Scientist: A valine on a strand stands out at this site, offering both a greasy side chain and backbone for hydrogen bonding. The target is a Uma2 family endonuclease from unclassified Caldilineaceae, or possibly one domain of it.

Target: MTVIPTHDAGKVEDYEQERGKPLPSFNHFYVQSQLQFALHAACGDRFFVGGELSLATEPLTTPDLSICNFRDPDWLHDEVRASEPPITVVEILSPSQSVNEIIPKIETYFRFGIRSVWLVQPPLKQVAVFTPDMDARVFVEGDVIDPTLDVRVALDKIFS

Starting minibinder: MKYFERVFKMMTKRHLEFFKALVDHEGYPVSEALKIALDNYKFFLKVQGKQLKEQIIDDYFDN

Modelled complex:
Amino acid sequence: MTVIPTHDAGKVEDYEQERGKPLPSFNHFYVQSQLQFALHAACGDRFFVGGELSLATEPLTTPDLSICNFRDPDWLHDEVRASEPPITVVEILSPSQSVNEIIPKIETYFRFGIRSVWLVQPPLKQVAVFTPDMDARVFVEGDVIDPTLDVRVALDKIFS
Amino acid sequence: MKYFERVFKMMTKRHLEFFKALVDHEGYPVSEALKIALDNYKFFLKVQGKQLKEQIIDDYFDN
């Protein structure tokens, strides 16, 4: 029996390449999980909160978290790269990255139609919320506020 | 104003500790670690400064 390479093998390699970032660390894993639960608690009755959705952006991206309008999955006709923009996405930076390095990715998200971007810097216990004009608000204690989603998320739920 | 002073001092300390961790733990050359830490600190200061200006202006017009 000969195993022939499939489209799935090529998709996996492209997927890893498009991440263009380090493997997730423990702190990345921890913060991503805590924030997903906190966002679900804050707006899960209105939006779907999920991780690792690949987007048909140019260049290709896979945000750490995406907050989307509800839609039913089509189990037979999968969407490997979503063309419908999330409302909001979350990027959790590695320690070696600066905000300046991520600005082009934030611009890519807004060109795609995303309405707000959360930038999370775990070593600084900081969240910045960007809007399409590339303006930002910074939160380092209390609640992260995003009027786009109409949510308040306690920073203590993220960095406990 | 004591709120902003406390937050400013807290974040200055966090950025210093972050810089030290890049050098001592991650082994970055000092110049590279400084660039990373300063870029992030400048972003925080720019945005926090803008938020402070907006609050002062709002307080002035609200009396």

Colleague: That is target Val138, facing the second of the binder's two helices. All structures and binding outcomes here are computed, not measured. Each variant is built from and compared with the baseline, the best design so far.

Scientist: What does Gln48→Phe do? That glutamine, on the binder's second helix, has no steady target contact.

Colleague: It is expected to enhance affinity greatly, and this variant becomes the baseline. Phe48 rests against target Val138, probably burying more of its nonpolar surface. Binder Asp39 also reaches target Ser98, and binder Glu54 forms a salt bridge with target Arg137.

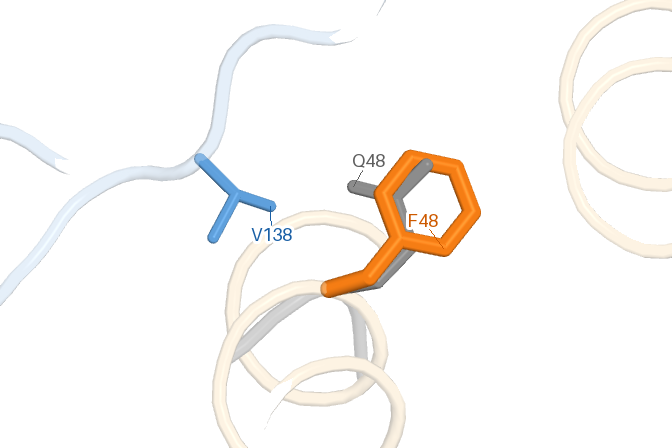
Gln48→Phe beside target Val138, with the old side chain gray, the new one orange and the target blue. The close-ups each come from a single predicted structure, whose polar contacts are dashed; some don't hold up in repeat predictions, and the text doesn't count them.

Scientist: And Glu5→Ile, at a first-helix position that doesn't engage the target?

Colleague: Predicted binding is about the same, so the baseline stays. Isoleucine finds no partner either.

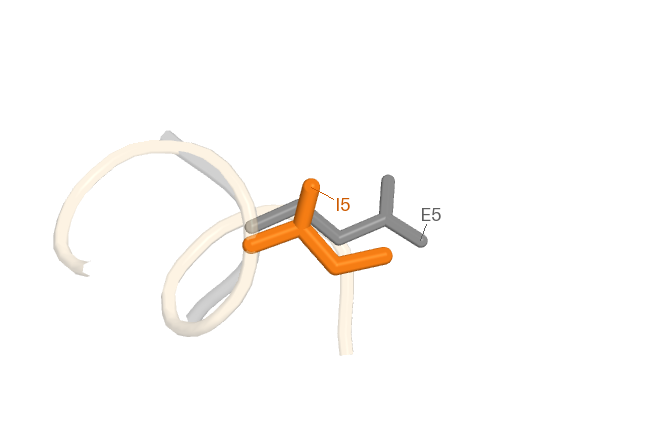
Glu5→Ile, with no target residue near enough to draw.

Scientist: What about Phe43→Tyr with Val47→Ile? On the second helix, Phe43 contacts target Val99, Ala128, Phe130 and Val138, while Val47 covers target Ala136, Arg137 and Val138.

Colleague: The modelled interface deteriorates. Ile47 keeps the same partners, but Tyr43 trades target Ala128 and Val138 for Ile103. Binder Glu54 also nears the like-charged target Asp135. The hydroxyl may suit this greasy patch poorly, though neither change is isolated.

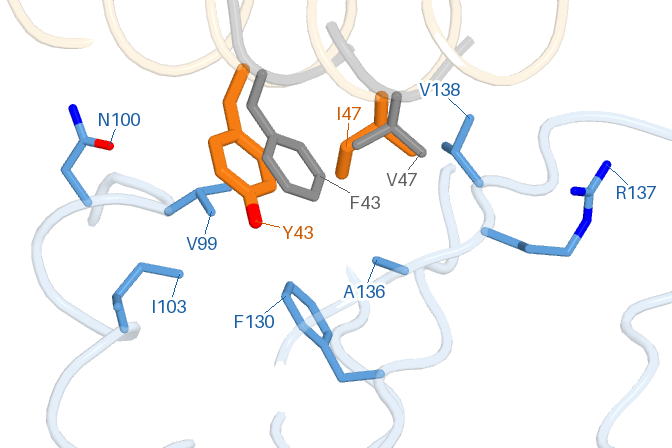
Phe43→Tyr and Val47→Ile among target Val99, Ile103, Phe130 and Val138.

Scientist: How about Val7→Tyr with Gln51→Asp? Val7 only grazes target Val140 and Glu141. Gln51, on the second helix, leans on target Arg137 and hydrogen-bonds to the Val138 backbone.

Colleague: That variant is far less likely to bind, by the model. Tyr7 meets both its neighbours and hydrogen-bonds to target Glu141, but Asp51 disengages, and binder Phe48 and Glu54 lose their partners. The losses along the strand probably outweigh the gain.

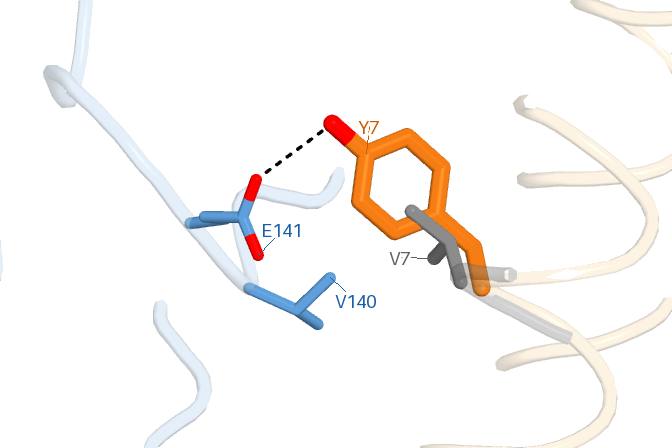
Val7→Tyr beside target Val140 and Glu141.

Scientist: Take Arg14→Asp with Phe43→Gln. Arg14, on the first helix, lies against target Leu124 and Lys125 and hydrogen-bonds to the Leu124 backbone. Phe43 occupies the greasy patch.

Colleague: The pair is expected to hurt badly. The model cannot place the binder reliably, so there are no new contacts to interpret. Losing a backbone bond and an aromatic anchor together is a plausible cause.

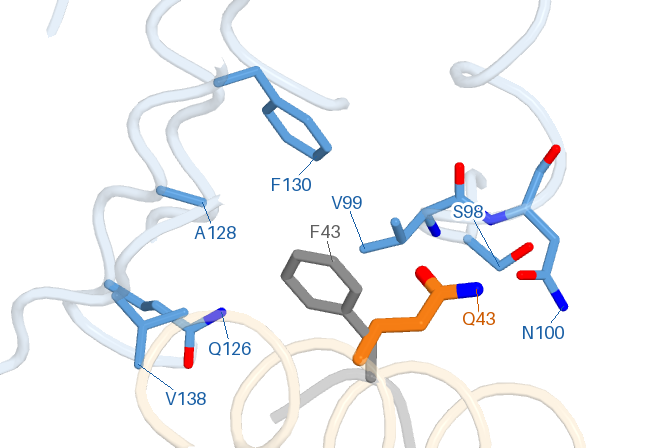
Phe43→Gln overlaid on the baseline pose, near target Val99, Ala128, Phe130 and Val138.

Scientist: What if Arg14→Tyr accompanies Phe48→Leu, altering the contacts with target Leu124 and Lys125, and with Val138?

Colleague: The modelled interaction gets much weaker. Tyr14 keeps its neighbours but lacks the backbone hydrogen bond, and the smaller Leu48 falls short of target Val138. Either loss could be responsible, and gains elsewhere don't compensate.

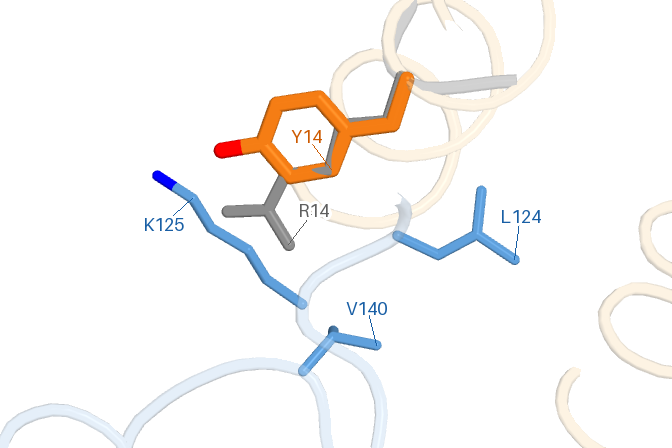
Arg14→Tyr near target Leu124, Lys125 and Val140.

Scientist: Binder Arg6, on the first helix, forms a salt bridge with target Glu141. What follows from Arg6→Asn?

Colleague: Expected affinity hardly moves. Asn6 loses the bridge, which suggests it contributes little, as is common for charge pairs exposed to water.

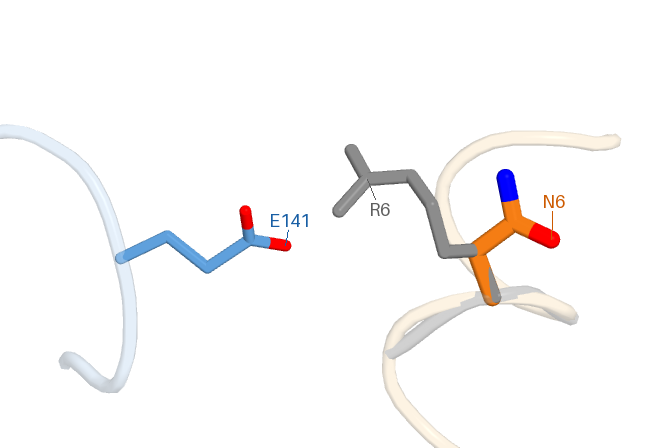
Arg6→Asn beside target Glu141.

Scientist: And Tyr41→Phe with Tyr60→Phe? Both sit on the second helix without a lasting target contact.

Colleague: By the model, binding is about as likely as before. Neither phenylalanine engages the target, so the hydroxyls seem dispensable. Binder Asp39 slips off target Ser98 at no evident cost.

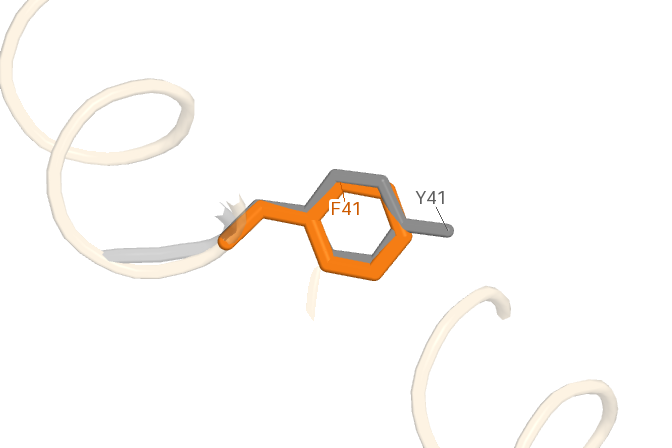
Tyr41→Phe, with no target residue close enough to show.

Scientist: What about Met10→Lys with Val30→Thr? Met10, on the first helix, touches target Val140, while Val30 has no target partner.

Colleague: The modelled interaction holds level, and neither change is kept. Lys10 hydrogen-bonds to the backbone of target Val140 and pairs with Glu141. These polar gains may merely offset the lost packing and the cost of shedding water.

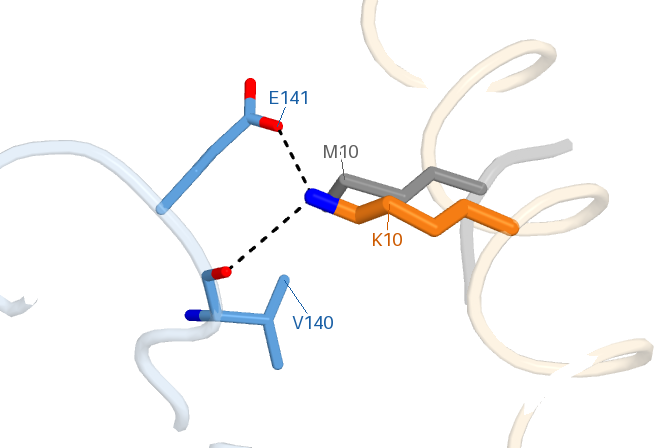
Met10→Lys beside target Val140 and Glu141.

Scientist: On the binder's second helix, Asn40 touches target Ser98 and hydrogen-bonds to Gln121 and the Val99 backbone. How does Asn40→Leu fare?

Colleague: It is expected to reduce affinity. Leucine cannot make those bonds and meets target Leu124 instead. Binder Phe18, Leu22 and Tyr28 lose contact with target Leu124, Pro95 and Ser96, respectively, so the asparagine probably helps seat this whole region.

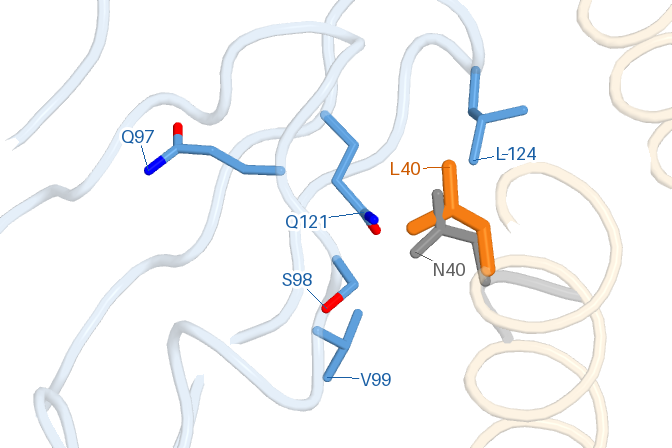
Asn40→Leu among target Ser98, Val99, Gln121 and Leu124.

Scientist: And next door, Asp39→Gln? The aspartate lies against target Ser98 and Asn100.

Colleague: Predicted affinity is essentially unchanged. Gln39 keeps both neighbours and adds a hydrogen bond to target Ser98, perhaps one that water supplies equally well.

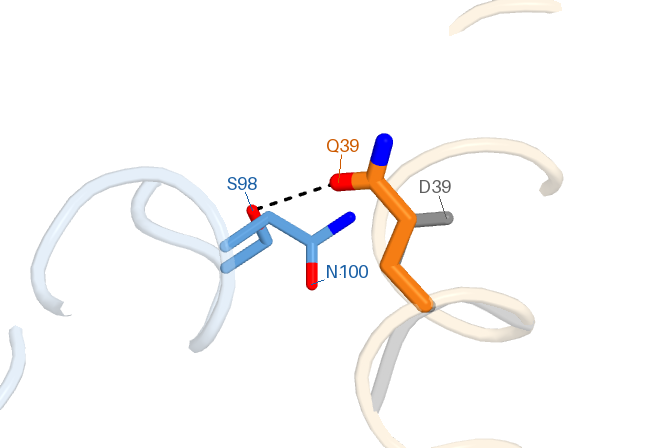
Asp39→Gln beside target Ser98 and Asn100.

Scientist: What does Ile57→Leu do, far along the second helix and clear of the target?

Colleague: It is expected neither to help nor to hurt. Leucine also stays clear, and binder Asp39 again leaves target Ser98 without apparent consequence.

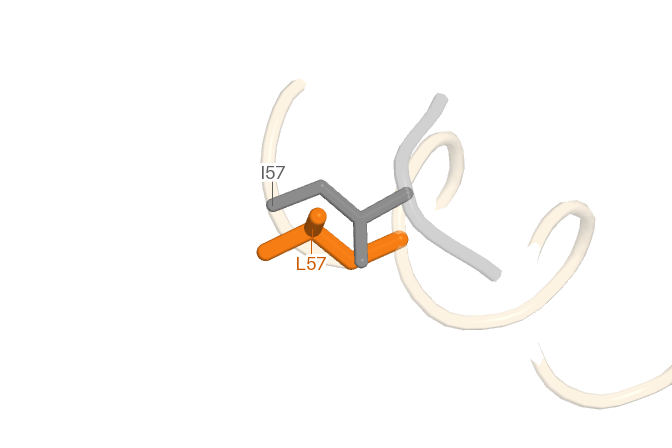
Ile57→Leu, with no target residue within drawing range.

Scientist: Consider Phe48→Arg with Gln51→Lys. Phe48 covers the side chain of target Val138, while Gln51 holds its backbone and touches Arg137.

Colleague: Binding becomes far less likely, by the model, and no dependable arrangement of the complex emerges. Those contacts are presumably lost, and positive charges near target Arg137 may add repulsion, but the two changes cannot be separated.

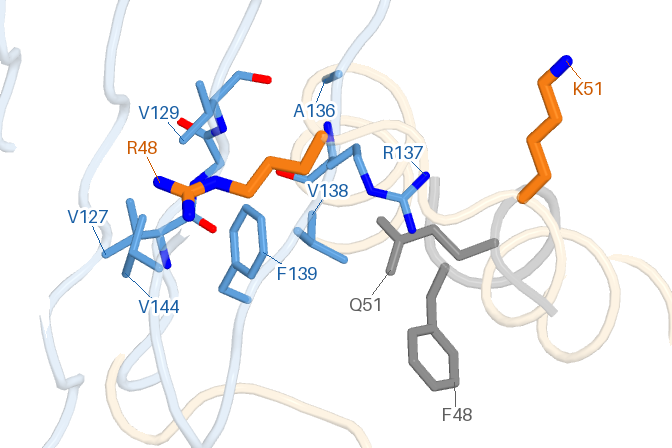
Phe48→Arg and Gln51→Lys overlaid on the baseline pose, near target Arg137, Val138 and Phe139.

Scientist: Binder His15, on the first helix, rests on target Leu124. What happens with His15→Asp?

Colleague: Predicted affinity falls sharply. Asp15 only brushes that leucine, and the bridge from binder Glu54 to target Arg137 disappears. A short, charged side chain is probably a poor cover for this nonpolar residue.

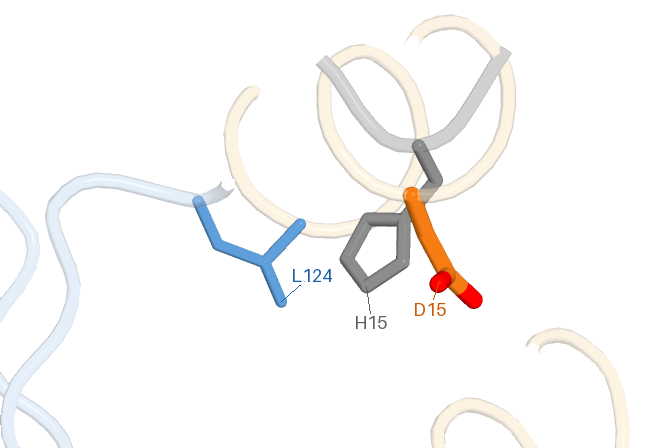
His15→Asp beside target Leu124.

Scientist: How about Tyr28→Trp with Val47→Leu? Tyr28, in the binder's loop, touches target Ser96, and Val47 spans target Ala136 to Val138.

Colleague: The modelled interface is comparable, so the baseline stands. Trp28 still meets target Ser96, while Leu47 keeps Ala136 and Val138 but releases Arg137. Nearby packing shifts, with binder Phe43 reaching target Leu119, so gains and losses may balance.

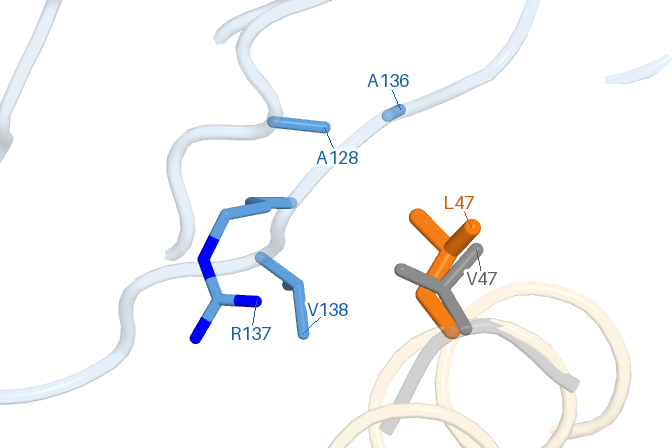
Val47→Leu near target Ala128, Ala136, Arg137 and Val138.

Scientist: And Gln51→Gly alone, where glutamine contacts target Arg137 and the Val138 backbone?

Colleague: This is expected to reduce affinity greatly. Gly51 makes no steady contact, and binder Glu54 and Asp39 lose target Arg137 and Ser98. The missing side-chain interactions are a likely cause, consistent with the aspartate variant, though glycine may also loosen the helix.

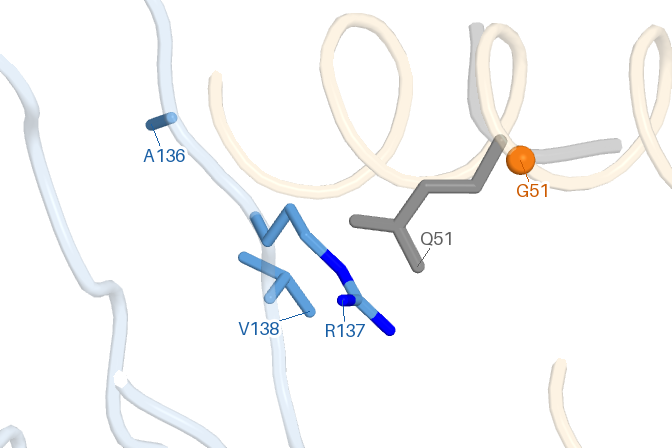
Gln51→Gly beside target Ala136, Arg137 and Val138.

Scientist: What of Arg14→Gln with Gln51→Leu? The original residues hydrogen-bond to the target backbone at Leu124 and Val138.

Colleague: The modelled interface deteriorates severely. Gln14 merely skims target Leu124 and Lys125, and Leu51 hardly reaches target Arg137. Both backbone bonds are gone, probably because glutamine lacks arginine's reach and leucine's side chain has no polar group.

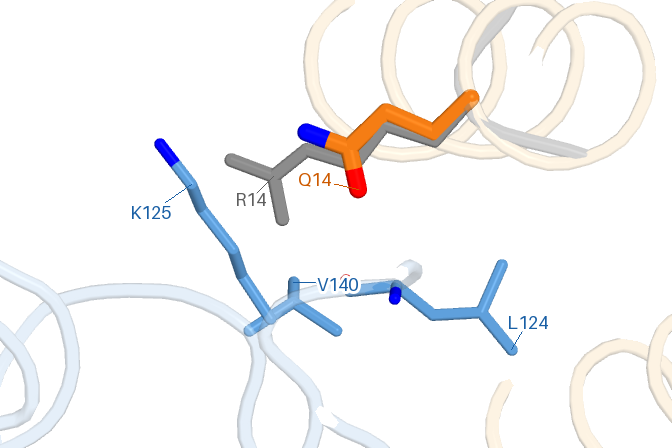
Arg14→Gln near target Leu124, Lys125 and Val140.

Scientist: And Tyr28→Leu with Asp58→Lys? The loop tyrosine touches target Ser96, while Asp58, on the second helix, has no target partner.

Colleague: The modelled interaction gets stronger, and both changes enter the baseline. Neither new residue steadily touches the target, and binder Asp39 leaves target Ser98. The contacts don't explain the gain, and neither change can take the credit alone.

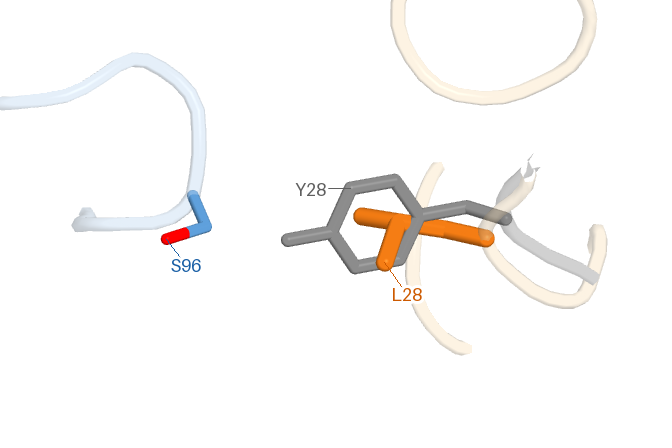
Tyr28→Leu near target Ser96.

Scientist: Which design ranks best overall?

Colleague: The one carrying Gln48→Phe, Tyr28→Leu and Asp58→Lys. By the model, it is far more likely to bind than the start, and its interface is confidently predicted.

Final design: MKYFERVFKMMTKRHLEFFKALVDHEGLPVSEALKIALDNYKFFLKVFGKQLKEQIIKDYFDN

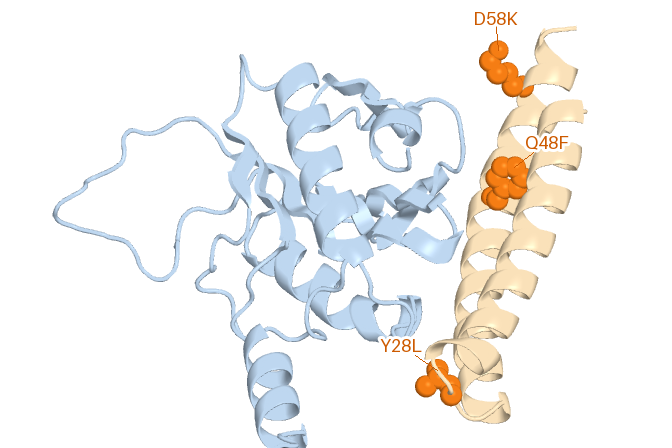
The final complex, with the target pale blue, the binder pale orange and side chains that differ from the start as orange spheres.

Scientist: So what does this target want from a binder?

Colleague: The predictions favor nonpolar cover around target Val138, from binder Phe43, Phe44 and Phe48 and an aliphatic residue at 47. Around target Leu124 and Pro95, they favor the rings of binder His15 and Phe18. They also favor side chains that donate hydrogen bonds to the target backbone: Gln51 to Val138, Asn40 to Val99 and Arg14 to Leu124. Single changes support binder positions 15, 40, 48 and 51, whereas 14, 43 and 47 rest on paired changes, and 18 and 44 on contacts alone.

Salt bridges to target Glu141 and an extra hydrogen bond to target Ser98 appear to matter little. The predictions argue against putting charged or polar groups on the nonpolar patches, and against giving up the side chains that reach the target's backbone.